The target is the TY-Chap C-terminal domain-containing protein from Gordonia.

Target sequence: MPSRIAALGNHDAATLTGYLEVCDDQWEHWQSMVNTARLAGADPRSIRLYDSEAAYWSRFAEMLRVAIAEVEASNRRAGRRRTA

Starting nanobody, numbered sequentially rather than by an antibody scheme: ELQLVESGGGLVQAGGSLTVSCAASGFTLSDYFMHWSRQAPGKERELVATIARRRGIEYADTVKGRFTISRDNAKNTLYLQMNSLKPEDTAMYYCARTNFGPSGEIYWGQGTQVTVSG

Computed backbone of the complex, before any changes:
Amino acid sequence: MPSRIAALGNHDAATLTGYLEVCDDQWEHWQSMVNTARLAGADPRSIRLYDSEAAYWSRFAEMLRVAIAEVEASNRRAGRRRTA
Amino acid sequence: ELQLVESGGGLVQAGGSLTVSCAASGFTLSDYFMHWSRQAPGKERELVATIARRRGIEYADTVKGRFTISRDNAKNTLYLQMNSLKPEDTAMYYCARTNFGPSGEIYWGQGTQVTVSG
């Protein structure tokens, strides 16, 4: 996971934001599966499976948020050096 | 504290339209998945519609194309617009909030009655 954050730092913020939207969409899908199954009284094993998928996408989205913040901070440092 | 209060139910003729509302207090409605369910006499509660935090909307097959879930974040209120109503839509309509995860609490309102006469 940390090495993937470093590799993501090679992308611009717009590209990383696009990846984040995909992750957020996937998280919404799997969380919706959890909610529907719970409201229908479905087998707990299925609910846990859907939740583990939601958790995966949530973790990846968090990695992307960190990477975006780092790229934006790096851009500010570069801009400051140019204007100084 | 946390409350969900449904309103707007009533008697409507078949083919008619009706909007029910759910006013939320004690939490920000847009932070959660919100749902409409319904229960007809002698039947189990049925999930009708779901709205996600960002953009996901899902409907039961029995209401697709006739019902629209929406929310107004400024009023912290969830809506269900029901068109082309049928006698089979007669039920107590409940809004619900689910927490995240596989076992979190489900919060229900007390419901609003919709009766469709034929």

Nothing here rests on a binding experiment; every structure and outcome is a prediction.

The first variant, R55L, replaces a CDR2 arginine that forms a salt bridge with target D25 and a backbone hydrogen bond to target E28. Predicted affinity decreases relative to the parent sequence, meaning the best design so far. The variant cannot be placed reliably, but leucine presumably gives up a useful charge pair on this acidic patch.

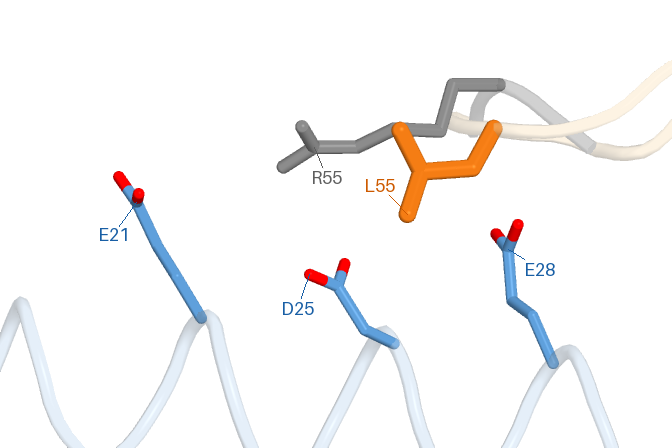
R55L beside target E21, D25 and E28, with the old side chain gray, the new one orange and target residues blue. Only one of the repeated predictions is pictured each time, with dashes for its possible hydrogen bonds; a bond that most other predictions lack is treated as absent in the text.

R54K and E58Q come together in CDR2. R54 lies against target D24 and E28, pairs with D25 and bonds to E28 through its backbone, while E58 grazes target S32. Predicted affinity is essentially unchanged, and the parent sequence stays. K54 keeps the backbone bond but pairs with D24, and Q58 hydrogen-bonds to S32. Binder A52 loses its packing on E28 and R55 its backbone bond there, so gains and losses may cancel.

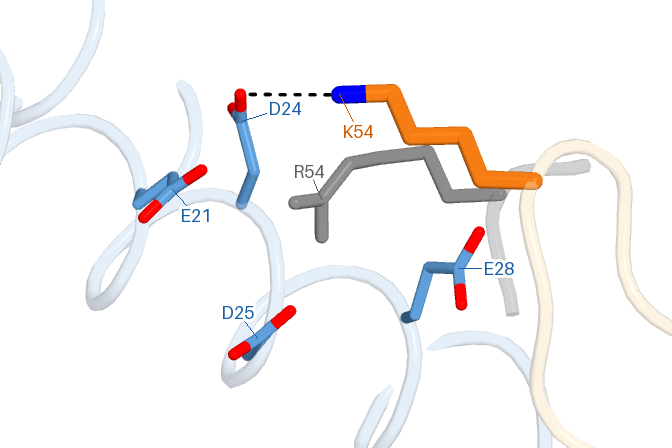
R54K with target E21, D24, D25 and E28.

R53K changes a CDR2 residue that rests on target W27. The calculation favors it, and it joins the parent sequence. The lysine only brushes target E28, so the contacts do not explain the gain.

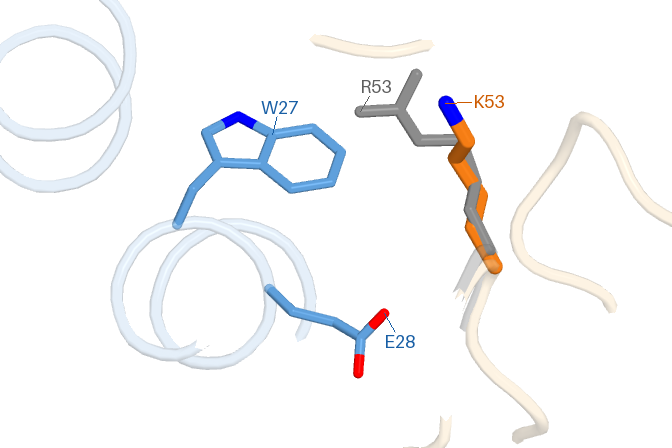
R53K near target W27 and E28.

K53R restores that arginine, alongside S103R in CDR3; the outgoing residues lightly touch target E28 and R38, respectively. Predicted affinity decreases sharply, and no dependable binding mode emerges. The reversal undoes a favored change, and R103 may be repelled by R38, but their shares cannot be separated.

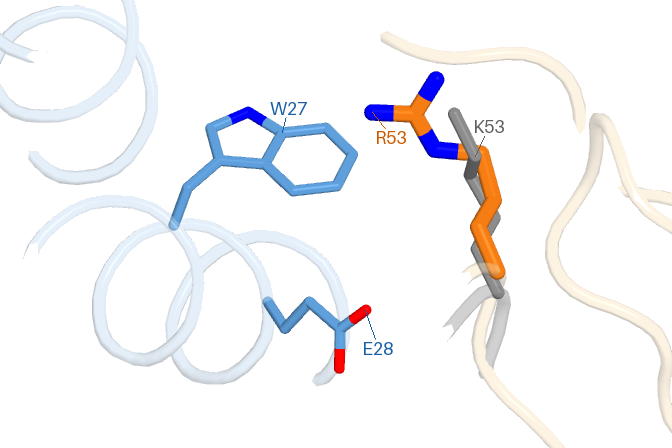
K53R near target W27 and E28.

G101Y puts an aromatic ring on a CDR3 glycine whose backbone hydrogen-bonds to target Q31. The variant is strongly disfavored by the calculation. Its placement is uncertain; the loop may sit too close to the target to admit a ring, or need a backbone shape that suits glycine.

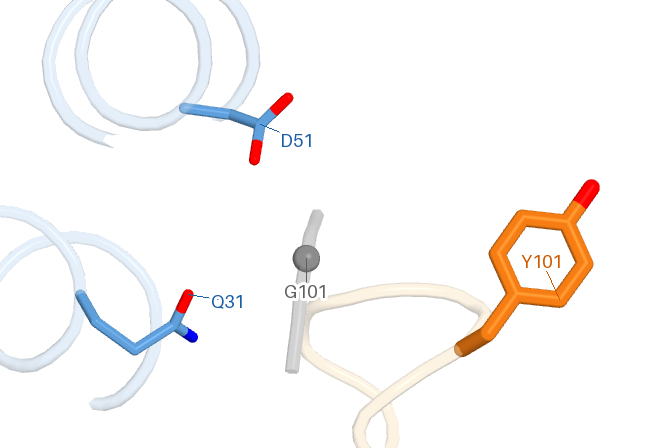
G101Y laid onto the parent's pose, with target Q31 and D51.

I106D changes a CDR3 isoleucine nestled against target R38 and L39. A large decrease in predicted affinity follows, with no trustworthy model of the complex. Although aspartate could in principle pair with arginine, this spot probably needs nonpolar contact with the leucine and the arginine's hydrocarbon stem.

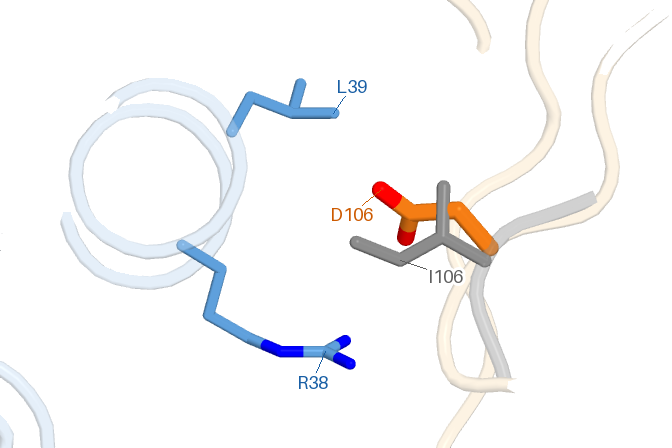
I106D laid onto the parent's pose, with target R38 and L39.

S103Q lengthens the CDR3 serine that skims target R38. The calculation disfavors it and leaves its position on the target unresolved. Since glutamine is neutral, size or loop shape may matter here, apart from charge.

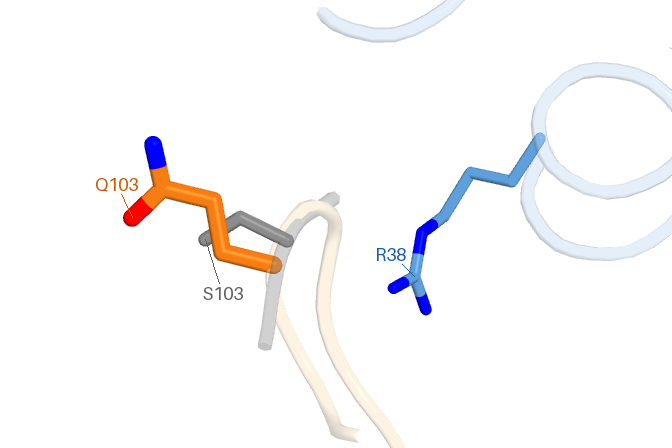
S103Q beside target R38.

F100A removes a CDR3 ring that leans on target W27. Predicted affinity increases, and the parent sequence now carries both K53 and A100. Alanine still reaches W27, although binder P102 loses its backbone hydrogen bond to target R38. A methyl group seems sufficient here, and shedding the ring may let the loop settle more easily.

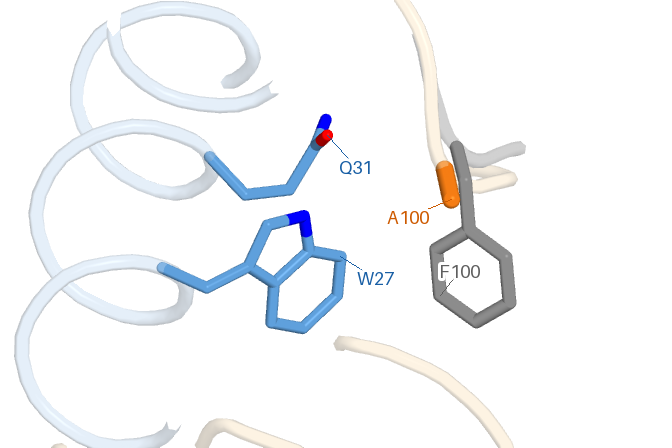
F100A with target W27 and Q31.

T98Y replaces the CDR3 threonine that both touches and hydrogen-bonds to target N35. The calculation heavily disfavors the change and yields no reliable arrangement. Threonine offers a hydroxyl close to the backbone, whereas tyrosine probably overshoots N35 and crowds its surroundings.

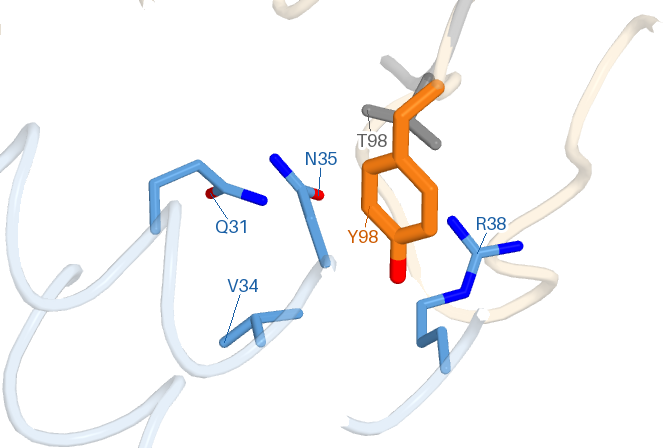
T98Y laid onto the parent's pose, with target Q31, V34, N35 and R38.

G101L and S103D alter the CDR3 glycine bonded to target Q31 and the serine at the edge of target R38. Predicted affinity decreases greatly, and the new contacts cannot be read with confidence. As with G101Y, a need for glycine would fit, though the aspartate may contribute.

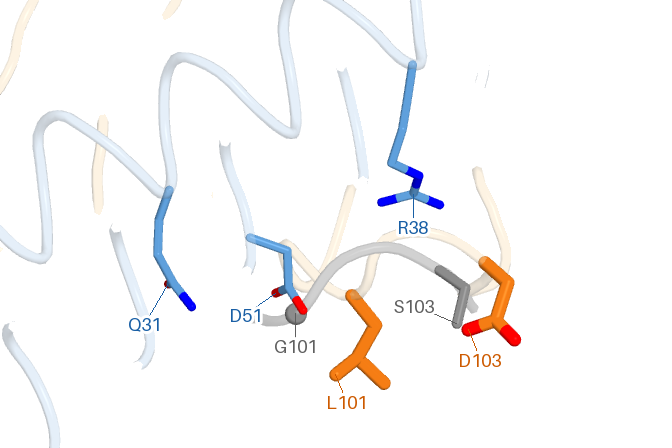
G101L and S103D with target Q31, R38 and D51.

T50V exchanges a hydroxyl for a methyl on a CDR2 residue in marginal contact with target S32. It is strongly disfavored, and the calculation finds no convincing complex. So faint a contact does not explain the loss; the hydroxyl may support the nanobody's own structure.

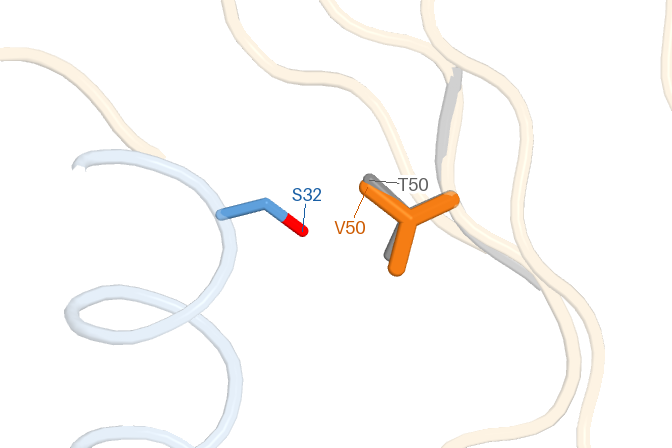
T50V laid onto the parent's pose, with target S32.

R55Y returns to the CDR2 arginine that pairs with target D25 and bonds through its backbone to E28. Predicted affinity decreases. Tyrosine hydrogen-bonds to D25, but the salt bridge and backbone bond are gone. Taken with R55L, this suggests that neutral side chains substitute poorly for the positive charge.

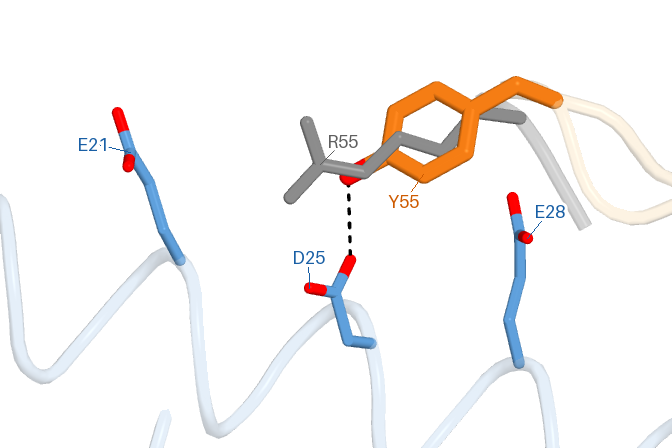
R55Y with target E21, D25 and E28.

R54K now appears alone. In this parent sequence, R54 lies against target D24, forms salt bridges with D24 and D25, and makes a backbone bond to E28. The change is disfavored by the calculation. Lysine holds on to D24 and E28 but loses D25, probably because its compact amine cannot span neighboring carboxylates as arginine's broad guanidinium can.

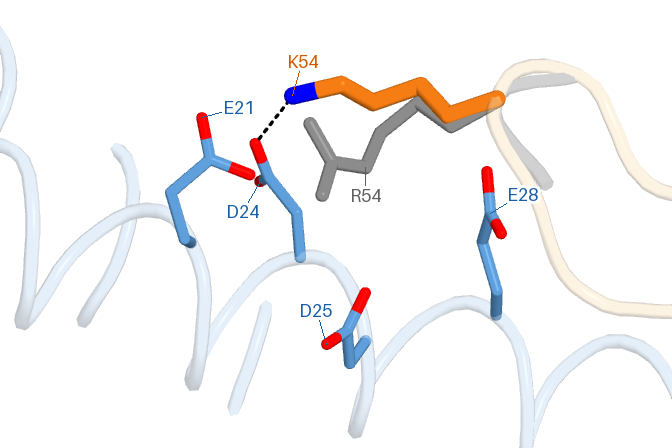
R54K among target E21, D24, D25 and E28.

N99F replaces a CDR3 asparagine that only grazes target Q31, N35 and R38. Predicted affinity decreases steeply. Phenylalanine makes the same light contacts, while binder P102 regains its backbone bond to R38 and binder K53 loses the packing on target W27 that it has in the current parent sequence. These shifts hardly account for so large an effect, which may stem from altered loop shape.

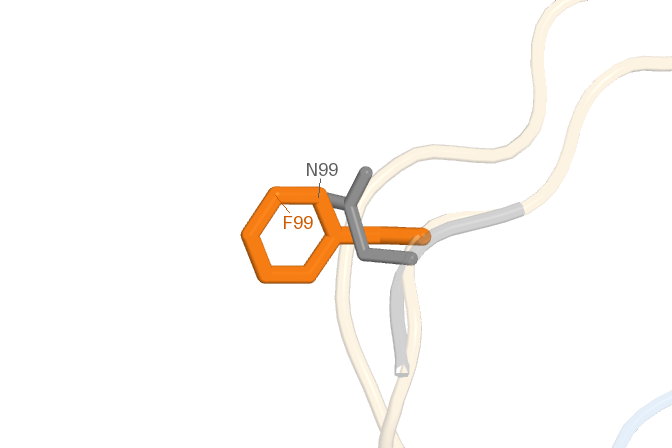
N99F, with no target residue close enough to be drawn.

G104K adds a long, positive side chain where the CDR3 backbone hydrogen-bonds to target R38. The calculation disfavors it by a wide margin. K104 finds no lasting partner, binder G101 loses its bond to target Q31, and P102 leaves target D51. Binder S103 takes up a backbone bond to R38 and F33 gains contact with target N35. The loop appears to rearrange, perhaps from added bulk or repulsion by R38.

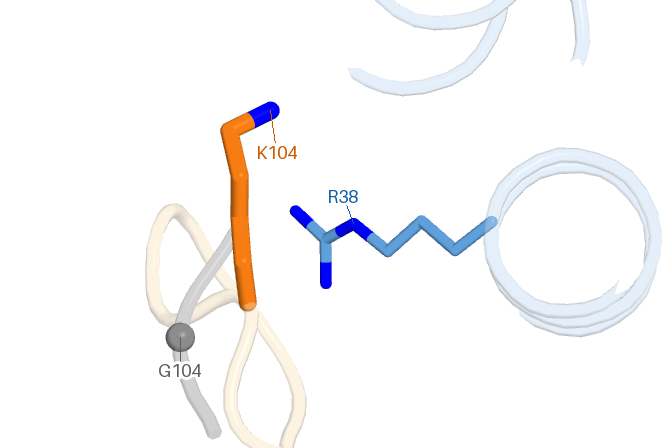
G104K beside target R38.

S103E places an acid at the CDR3 position bordering target R38. Predicted affinity decreases. Glutamate stays in glancing contact without forming a salt bridge, and binder A100 comes off target W27. Nearby opposite charges need not pair, and the similar result with glutamine suggests that the small serine suits this loop better.

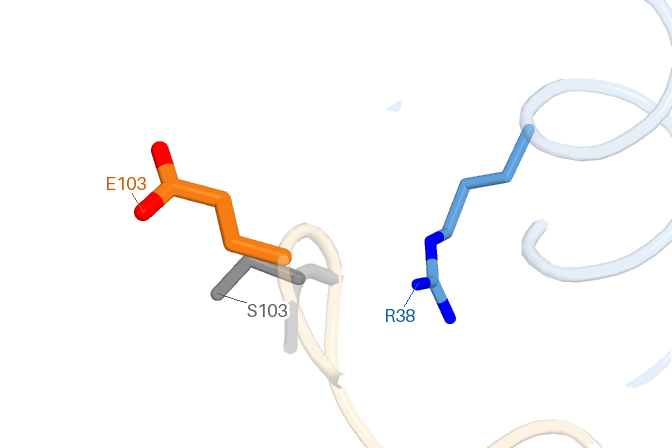
S103E beside target R38.

F33N and G101K change CDR1 and CDR3 together. The F33 ring sits against target W27, E28, Q31 and S32, and G101 bonds to Q31. This variant is strongly disfavored by the calculation and has no well-defined placement. Losing broad aromatic contact, replacing the glycine, or both could be responsible.

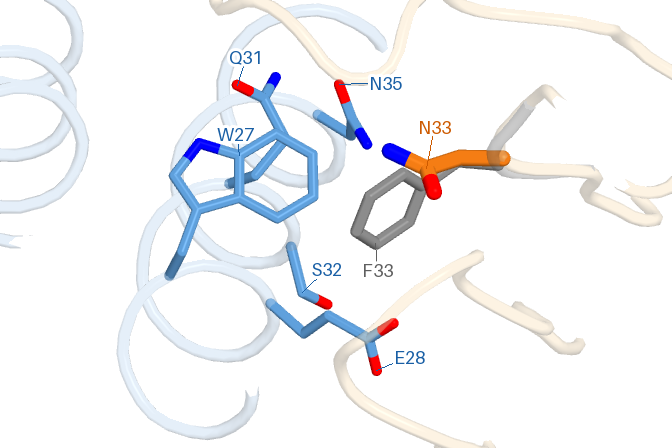
F33N laid onto the parent's pose, with target W27, E28, Q31, S32 and N35.

K53I and E58Q neutralize the CDR2 lysine resting on target W27 and the glutamate skirting target S32. Predicted affinity increases, and both changes enter the parent sequence. I53 keeps the W27 contact, while Q58 lightly touches target H29 and S32. Isoleucine may suit the indole ring better, and glutamine removes a negative charge near an acidic surface, but neither change is tested alone.

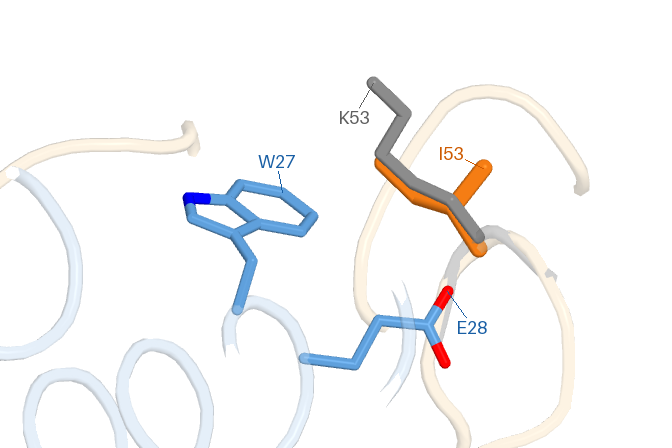
K53I with target W27 and E28.

F33Y and N99D add a hydroxyl to the CDR1 ring covering target W27, E28, Q31 and S32, and a charge to the CDR3 residue loosely touching target Q31, N35 and R38. The result is a large decrease in predicted affinity. Y33 lies against W27, Q31, S32 and N35 and hydrogen-bonds to the E28 backbone, while binder D99 and G101 make backbone bonds to R38. However, binder A100 leaves W27 and G101 loses its bond to Q31. The new bonds may come at the cost of CDR3's fit, and either change could be the cause.

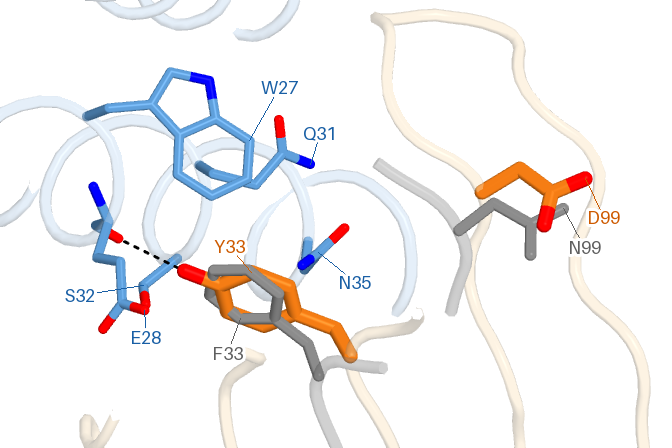
F33Y and N99D with target W27, E28, Q31, S32 and N35.

The best design overall carries R53I, E58Q and F100A relative to the start. The calculation strongly favors it over the starting nanobody, and its interface is predicted with moderate confidence.

Final sequence: ELQLVESGGGLVQAGGSLTVSCAASGFTLSDYFMHWSRQAPGKERELVATIAIRRGIQYADTVKGRFTISRDNAKNTLYLQMNSLKPEDTAMYYCARTNAGPSGEIYWGQGTQVTVSG

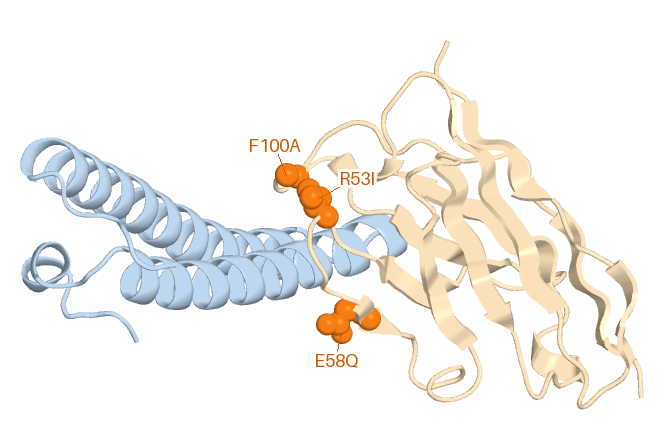
The final complex, with the target pale blue, the binder pale orange and side chains that differ from the start as orange spheres.

The predictions favor a binder that meets this helical surface with positive charge at its acidic end, nonpolar contact at W27 and L39, and a closely fitting CDR3. At the acidic end, arginines at binder positions 54 and 55 engage target D24 and D25, while the backbone of residues 54 to 56 bonds to target E28. Around target W27, the preferred binder set is F33, I53 and a small A100, with I53 supported only in combination with Q58. Binder T98 supplies a short hydrogen-bonding side chain for target N35, and binder H35, L47, I106 and W108 gather around target L39, though of those four only I106 is varied.

In CDR3, the predictions favor glycines at 101 and 104, whose backbones bond to target Q31 and R38. They also favor keeping binder T50, N99 and S103 despite their faint contacts. They disfavor bulky replacements at 98 to 101, 103 and 104, an acid at 106 and loss of the charge at 55, and they do not necessarily reward new hydrogen bonds that displace existing contacts.